Student: The target is a DUF3768 domain-containing protein from Rhodobacterales.

Target sequence: MSGTQWRTAAETTAMIRDLNDAFRKDLRGGKLLLSSGIIAKLGNETAALLRAISDFDHFSADDDPYGEHDFGCTSWQGDPIFWKIDYLDADTVLGYPDPADPDQTVRVLTVMMAWEY

Starting antibody Fv: VH: QVQLVQSGAEVKKPGASVKVSCRASGYFFELYINSWVRQAPGQGLEWMGWITPLLDRTDYSQKLQGRVTMTTDTSTNTVYMELRTLQSDDTAVYYCARSLGWFLIYEGDEDTNVWGQGTTVTVSS VL: DVVMTQSPLSLPVTLGQPASISCRSSQSLLFVRGENDLNWFQQGPGQSPRRLIYKASNRDSGVPDRFSGSGSGTDFTLKISRVEAEDVGVYYCMQDKYERFTFGGGTKVEIK

This is the structural model for those sequences.
């Protein structure tokens, strides 16, 4: 789309998706939360799961209907694993951060067993 | 039981380097943040930096950026802190600590904060 | 870096009386689920530091219930409901919301 500064909803979604993908791969500027179920079940294998989540690319319209790449499901030795990205206001509790603005937003990746959801 | 055991005291001359070790036991070493904190005589605590093998990442205090390097050896569950170009005001007790911070932790588990015994580094001419 | 400011710097207290220590951060420490990434540490004479409080208000394992933390955002308080002789030492707040952690300057608690 040439000649204008306006963005469509689809363009905004792509910006959010790119930020979520970048964060999931290196976790810079945000936080990682691991559930107790992940640690108890996987132990020393947890690092391998996190690398698999970093490389995750199995998004489909059925599993990711909004295209933001903020949630995924994978399997570890037959057990379903969920991961998700939440958005927090970088400086206050009372704001709703703009997920497309990394200066306003702290991303949190949470990894859990499906039954902990 | 969770333990952090540090290497022994060091005496150094200005301009030298020191490398302090911290051996961890009793937990999944690769999943945690390992921090270094120092305390000059009669002074407060100064965070130096952290390292985590999980993400192959470090971050250092702005003051020490460029003079400090932290590394790990996962085969021996050991964290190292090297401070270069030592001056007299680097004289301090150097502590390693597990989970000095909340950013990589078990959700829902009680976090046990563990510190090493400290390593005295004296820089004198 | 986030500046952590403690007051008072020195706190002489009478045994059995309450004590209160303030910590202010230059930026909000509020984080996930309304929790604040603010910690309190205690260091007795000649000892390694130990954590007393995490996430502003949660006592660490083995910490007596006379210690409590409160506050949110930028202003935090550590309270000791009844000071005991073993509580002598220096108390530090520390933030871990941002990647470069920072400590407050410390508050020295002494029995007068």
């Amino acid at each position: 789309m040439s000649g204008t500064q306006w963005r469509t909803a689809a363009e905004t979604t792509a910006m959010i998706r790119d930020l979520n993908d970048a964060f999931r791969k290196d976790l810079r500027g945000g936080k990682l939360l691991l559930s107790s179920g992940i640690i108890a079940k996987l132990g020393n294998e947890t690092a391998a799961l996190l690398r698999a989540i970093s490389d995750f690319d199995h998004f489909s319209a059925d599993d990711d209907p909004y295209g933001e790449h903020d949630f995924g499901c994978t399997s570890w030795q037959g057990d379903p694993i969920f991961w998700k990205i939440d958005y927090l206001d970088a400086d206050t509790v009372l704001g709703y951060p703009d997920p497309a603005d990394p200066d306003q937003t702290v991303r949190v990746l949470t990894v859990m067993m499906a039954w902990e959801y | 039981q969770v333990q952090l055991v540090q290497s022994g005291a060091e005496v150094k001359k200005p301009g030298a380097s020191v490398k302090v070790s911290c051996r961890a036991s009793g937990y999944f070493f690769e999943l945690y943040i390992n921090s270094w904190v120092r305390q000059a005589p009669g002074q407060g605590l100064e965070w130096m930096g952290w390292i985590t093998p999980l993400l192959d990442r470090t971050d250092y205090s702005q003051k020490l950026q460029g003079r400090v390097t932290m590394t790990t050896d996962t085969s021996t569950n050991t964290v190292y802190m090297e401070l270069r170009t030592l001056q007299s005001d680097d004289t301090a007790v150097y502590y390693c600590a597990r989970s000095l911070g909340w950013f990589l932790i078990y959700e829902g588990d009680e976090d046990t904060n563990v510190w090493g015994q400290g390593t005295t580094v004296t820089v004198s001419s | 870096d986030v500046v952590m400011t403690q007051s008072p710097l020195s706190l002489p207290v009478t045994l059995g009386q309450p004590a209160s220590i303030s910590c202010r951060s230059s930026q909000s420490l509020l984080f996930v689920r309304g929790e604040n990434d603010l910690n309190w540490f205690q260091q007795g004479p000649g000892q390694s530091p130990r954590r007393l409080i995490y996430k502003a208000s949660n006592r660490d394992s083995g910490v007596p219930d006379r210690f409590s933390g409160s506050g949110s955002g930028t202003d935090f308080t550590l309270k000791i409901s009844r000071v005991e002789a073993e509580d002598v030492g220096v108390y530090y707040c520390m933030q871990d919301k941002y990647e470069r952690f920072t400590f407050g300057g410390g508050t020295k608690v002494e029995i007068k």

Tutor: All structures and binding effects discussed here are predicted by computer, not measured in a laboratory.

Student: Numbering each chain sequentially, what does VL L30→I do in CDR-L1?

Tutor: Predicted affinity is about the same. Leucine rests against target T92 and V93, whereas isoleucine only grazes target A90 and D91. VL E99 gains a salt bridge to target R28, and VL F31 loses contact with target L88. The changes may offset each other, and the starting sequence remains the working design.

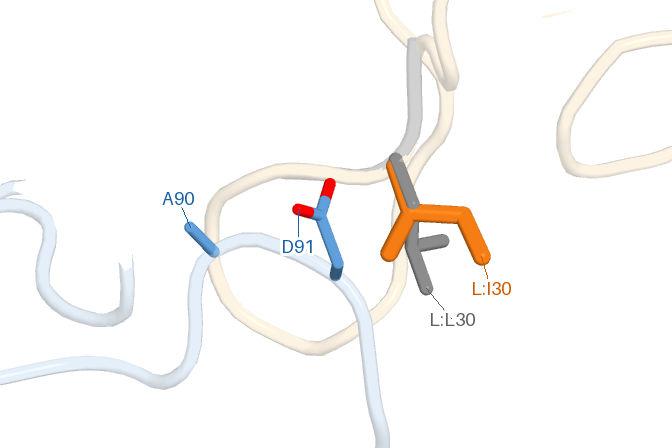
VL L30→I near target A90 and D91, with the old binder overlaid on the new pose, the old side chain gray, the new one orange and target residues blue. Here and below, any dashes link polar atoms that lie close in one sampled model; a bond that most other predictions lack is treated as absent in the text.

Student: What about VH F28→Y in CDR-H1, VH I105→E in CDR-H3 and VL R33→E in CDR-L1 together?

Tutor: This variant gives a predicted gain and becomes the working design. VH Y28 settles against target G43 and N44, which phenylalanine only brushes. VH E105 keeps isoleucine's backbone hydrogen bonding to target L34, extends it to L32, contacts L33 and forms a salt bridge with K31. VL E33 lightly touches target L88 and T92, where arginine has no lasting contact.

VL E35 also replaces VL D37 as a partner for target K31. Acidic groups around that lysine plausibly help, but no single mutation can take the credit.

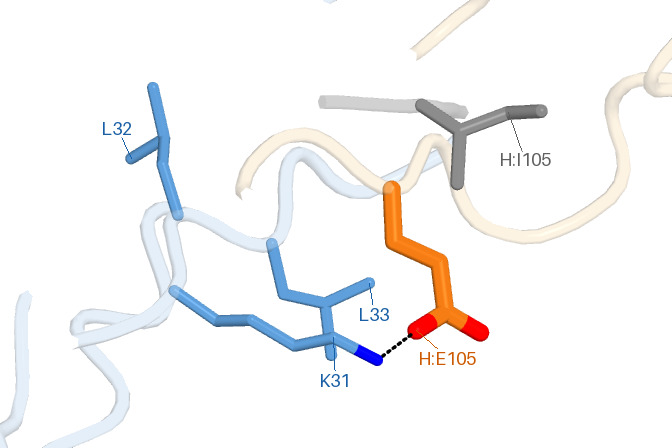
VH I105→E with target K31, L32 and L33.

Student: How does VL F31→Y fare in CDR-L1?

Tutor: It is predicted to be tolerated, with no advantage, so phenylalanine stays. Both rings lie against target K31 and V106, and the added hydroxyl finds no evident partner.

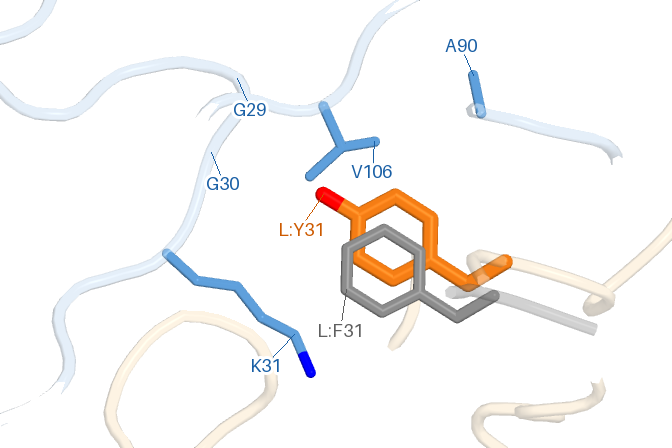
VL F31→Y among target G29, G30, K31, A90 and V106.

Student: And VH R57→T in CDR-H2?

Tutor: The modelled interface is no better or worse, and the working design stands. Arginine hydrogen-bonds to the backbone of target D26 and leans on target R28, despite their shared positive charge. Threonine gives up both contacts, while the VH T58 backbone gains a hydrogen bond to target R28. Relief of repulsion may help balance the losses.

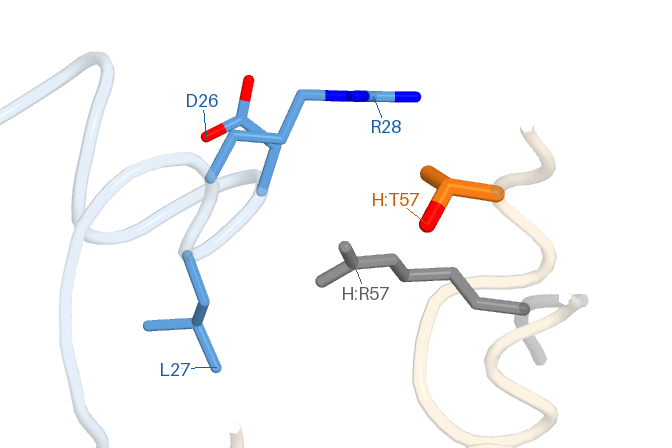
VH R57→T beside target D26, L27 and R28.

Student: What happens with VL V32→A in CDR-L1?

Tutor: Predicted affinity holds steady, and valine is retained. Valine reaches target L88 and V106, but the smaller alanine reaches only V106. Neighboring VL E33 now lies against target L88, perhaps compensating.

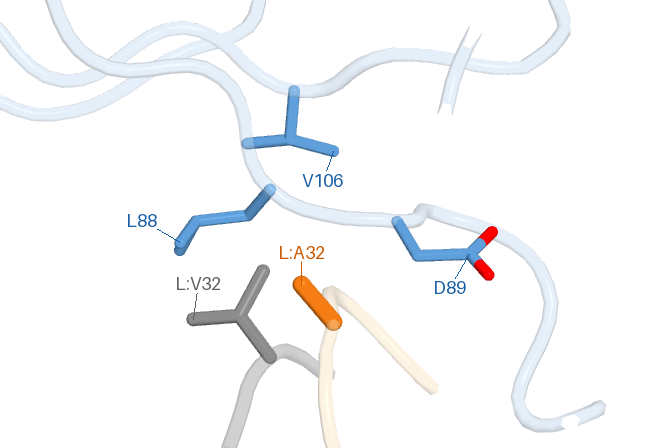
VL V32→A near target L88, D89 and V106.

Student: What does VH E107→V do in CDR-H3?

Tutor: It is predicted to be neutral and is not adopted. Valine keeps the backbone hydrogen bond to target L34 and the contact with S35, and removes a negative charge near target E116. A main-chain bond needs no particular side chain, which may explain the tolerance. Removing the repulsion brings no net benefit.

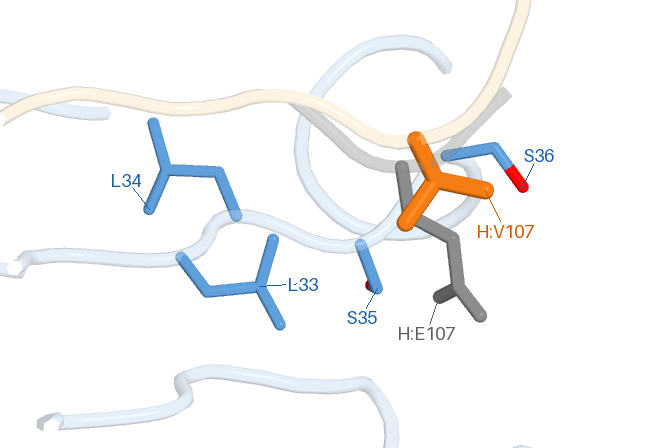
VH E107→V alongside target L33, L34, S35 and S36.

Student: What about VL E35→L in CDR-L1?

Tutor: Predicted affinity is lower, so glutamate stays. Its salt bridge to target K31 disappears, and leucine finds no lasting contact in exchange. VH L104 gains contact with target L34, but that apparently cannot make up for the missing charge pair.

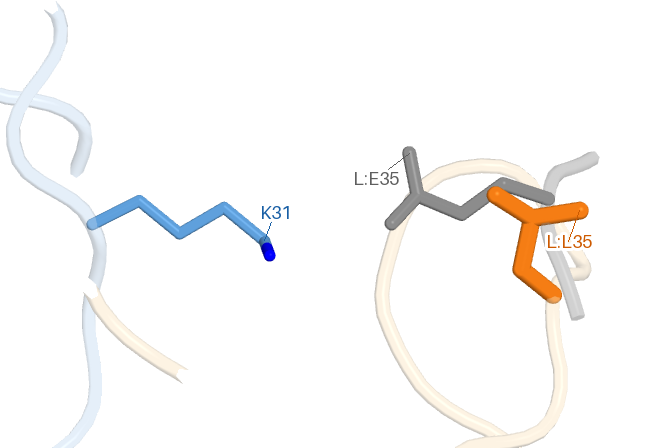
VL E35→L with target K31.

Student: And VL G34→Y, next door?

Tutor: There is no clear predicted gain or loss, and glycine remains. Tyrosine reaches target T92, whereas glycine makes no stable contact. There seems to be room for a ring here, but little reward for one.

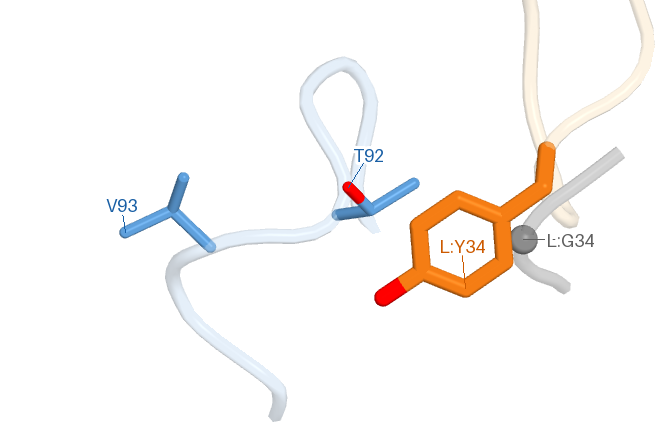
VL G34→Y near target T92 and V93.

Student: How does VH L54→F in CDR-H2 fare with VH L104→D and VH E107→D in CDR-H3?

Tutor: The modelled interface deteriorates, and the working design is unchanged. VH F54 adds target L27 to leucine's contacts with A47 and L50. VH D107 hydrogen-bonds to target S36 but loses the backbone bond to L34. VH D104 trades nonpolar contact with target L32 for a backbone bond.

Meanwhile, VH F103 and E105 lose their backbone bonds to target L32, and VH E105 loses its salt bridge to target K31. A charge beside a target leucine could disturb the loop's alignment, though the three mutations cannot be judged separately.

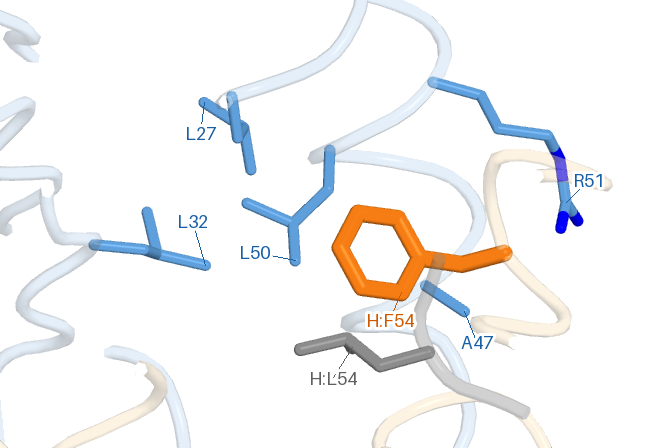
VH L54→F among target L27, L32, A47, L50 and R51.

Student: What does VH L55→Y do in CDR-H2?

Tutor: Predicted affinity hardly moves, so leucine is kept. Leucine contacts target L27, and the larger tyrosine spreads over K25 and D26 as well. Covering these charged neighbors seems to add little.

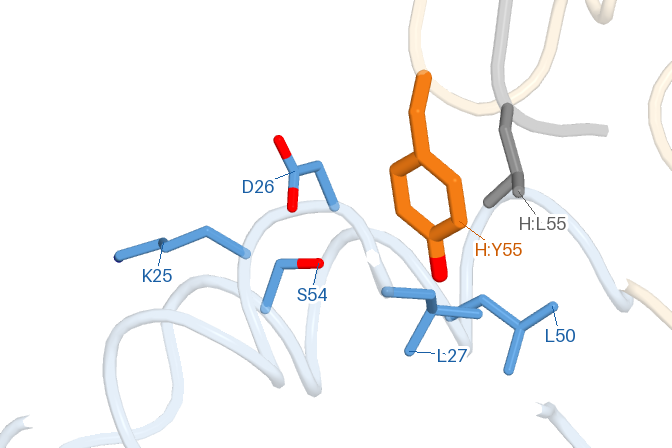
VH L55→Y near target K25, D26, L27, L50 and S54.

Student: What about VL F31→L in CDR-L1?

Tutor: That is predicted to be damaging, and phenylalanine stays. Leucine loses target V106 and only skims target K31, whose salt bridges to VH E105 and VL E35 both disappear. Since tyrosine is tolerated, an aromatic ring may hold the lysine in position for its acidic partners.

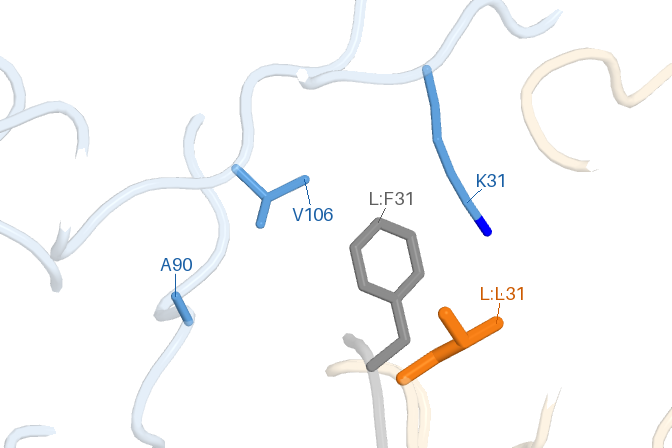
VL F31→L with target K31, A90 and V106.

Student: And VH Y106→I in CDR-H3?

Tutor: Predicted affinity is higher, making this the working design. Both side chains contact target L34 and I39, but compact, branched isoleucine may fit that nonpolar patch better, and it favors an extended backbone. VH L104 also gains contact with target L34, and VL F31 with target G30. A salt bridge forms between VH E30 and target R51, though it appears in some neutral variants too.

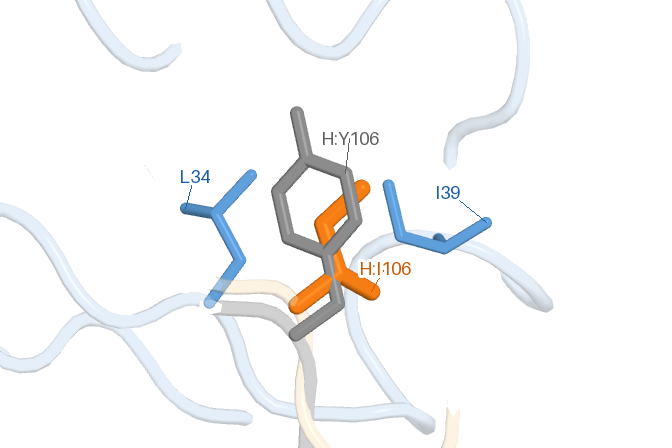
VH Y106→I against target L34 and I39.

Student: What happens with VH D109→F in CDR-H3?

Tutor: The modelled interface improves, and the mutation joins the working design. Neither aspartate nor phenylalanine makes a persistent contact with the target, so the contacts do not explain the result. An effect on the loop's shape or charge is possible.

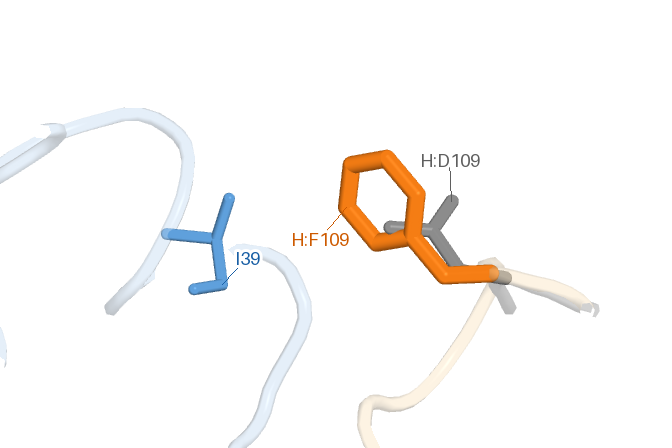
VH D109→F with target I39.

Student: And VH N113→A, further along CDR-H3?

Tutor: Predicted affinity is essentially unchanged, and asparagine remains. Neither residue engages the target, which is consistent with the loss of the amide mattering little.

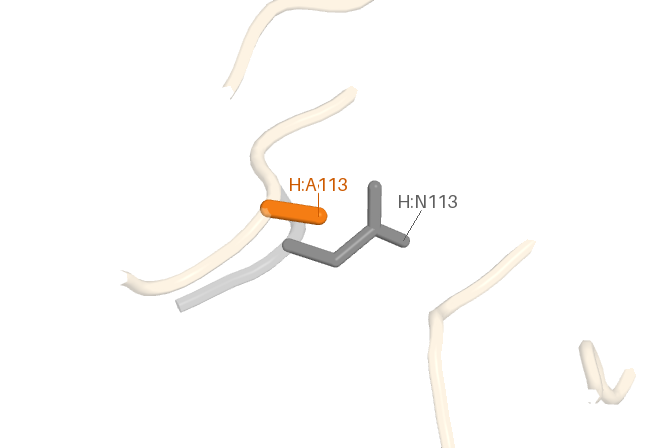
VH N113→A, with no target residue close enough to be drawn.

Student: How does VH L55→V fare in CDR-H2?

Tutor: It is predicted to be tolerated without benefit, so leucine stays. Valine keeps target L27 and also touches D26, while the VH P53 backbone loses a hydrogen bond to target R51. Leucine, tyrosine and valine all reach target L27, suggesting that this contact accepts a range of sizes.

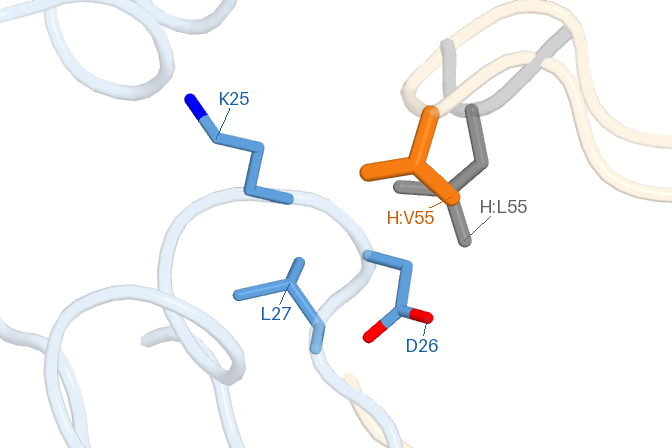
VH L55→V beside target K25, D26 and L27.

Student: What does VH G101→P do in CDR-H3?

Tutor: It is predicted to be advantageous and enters the working design. Neither residue has a lasting target contact. Elsewhere, VL E33 gains contact with target L88, VH L54 loses target A47, and VH E105 lies less closely against target K31 while keeping the salt bridge. These shifts offer no clear explanation. Proline restricts the backbone, so it may steady the loop in its binding shape.

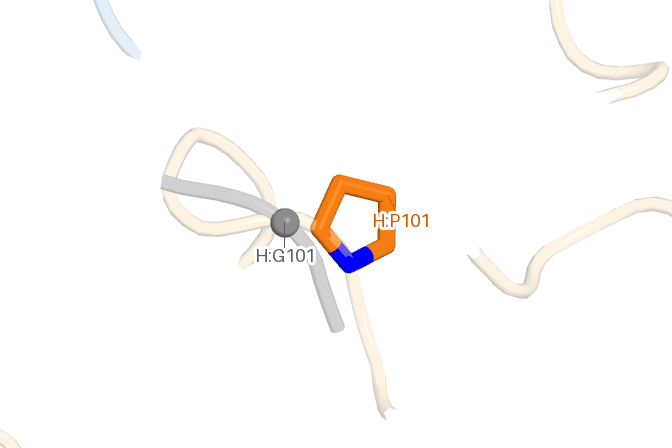
VH G101→P, with no target residue near enough to be shown.

Student: What about VH L31→I in CDR-H1?

Tutor: The modelled interface is about as good as before, and leucine is kept. Leucine contacts target T46 and A47, while isoleucine keeps only T46. This helix surface appears to accept either shape.

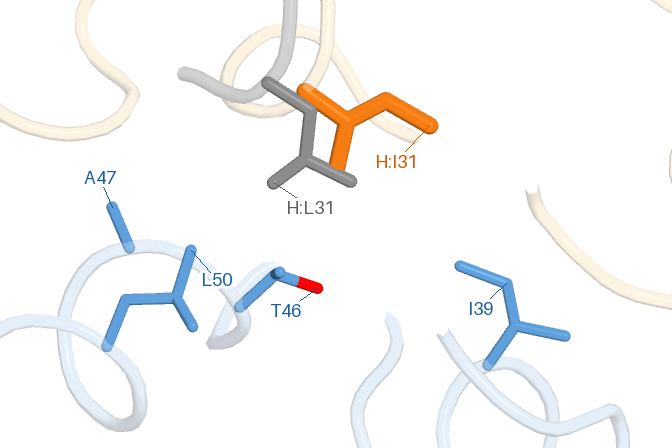
VH L31→I near target I39, T46, A47 and L50.

Student: Which design is best overall?

Tutor: The working design carrying VH F28→Y, G101→P, I105→E, Y106→I and D109→F, plus VL R33→E. Its predicted binding is far better than that of the starting sequence, and its interface is modelled with confidence.

Final sequences: VH: QVQLVQSGAEVKKPGASVKVSCRASGYYFELYINSWVRQAPGQGLEWMGWITPLLDRTDYSQKLQGRVTMTTDTSTNTVYMELRTLQSDDTAVYYCARSLPWFLEIEGFEDTNVWGQGTTVTVSS VL: DVVMTQSPLSLPVTLGQPASISCRSSQSLLFVEGENDLNWFQQGPGQSPRRLIYKASNRDSGVPDRFSGSGSGTDFTLKISRVEAEDVGVYYCMQDKYERFTFGGGTKVEIK

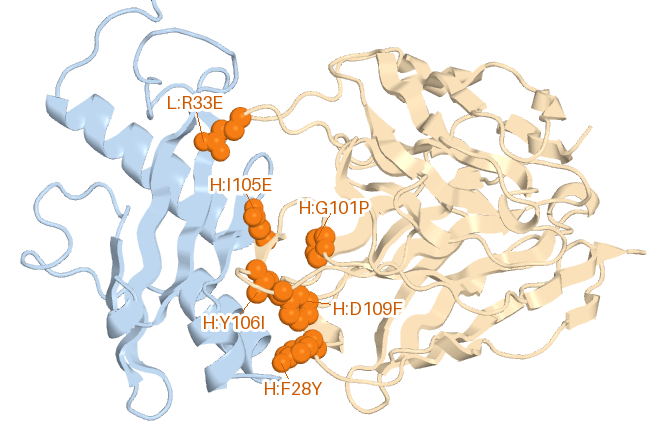
The whole final complex, with the target pale blue, the binder pale orange and side chains that differ from the start as orange spheres.

Student: What does this target want from a binder?

Tutor: The predictions favor a CDR-H3 that runs along the target's K31 to L34 strand, held by backbone hydrogen bonds from VH F103, E105 and E107. Nonpolar VH L104 and I106 cover target L32, L34 and I39, with isoleucine preferred to tyrosine at VH 106. Target K31 is best served by acidic partners at VH 105 and VL 35 and an aromatic ring at VL 31.

Around that core, VH Y28 meets target G43 and N44, and hydrophobic VH L31, L54 and L55 cover target T46, A47, L50 and L27. VH E30 and VL E99 pair with target R51 and R28. Proline at VH 101 and phenylalanine at VH 109 are favored despite lacking stable target contacts, while VH 55, VH 57 and VL 32 tolerate the substitutions tried.

The predictions argue against replacing the ring at VL 31 or the acid at VL 35 with leucine and, less certainly, against changes that disturb the CDR-H3 backbone pairing. Extra bulk at the edges, as at VL 34 or VH 55, adds contact without a predicted gain.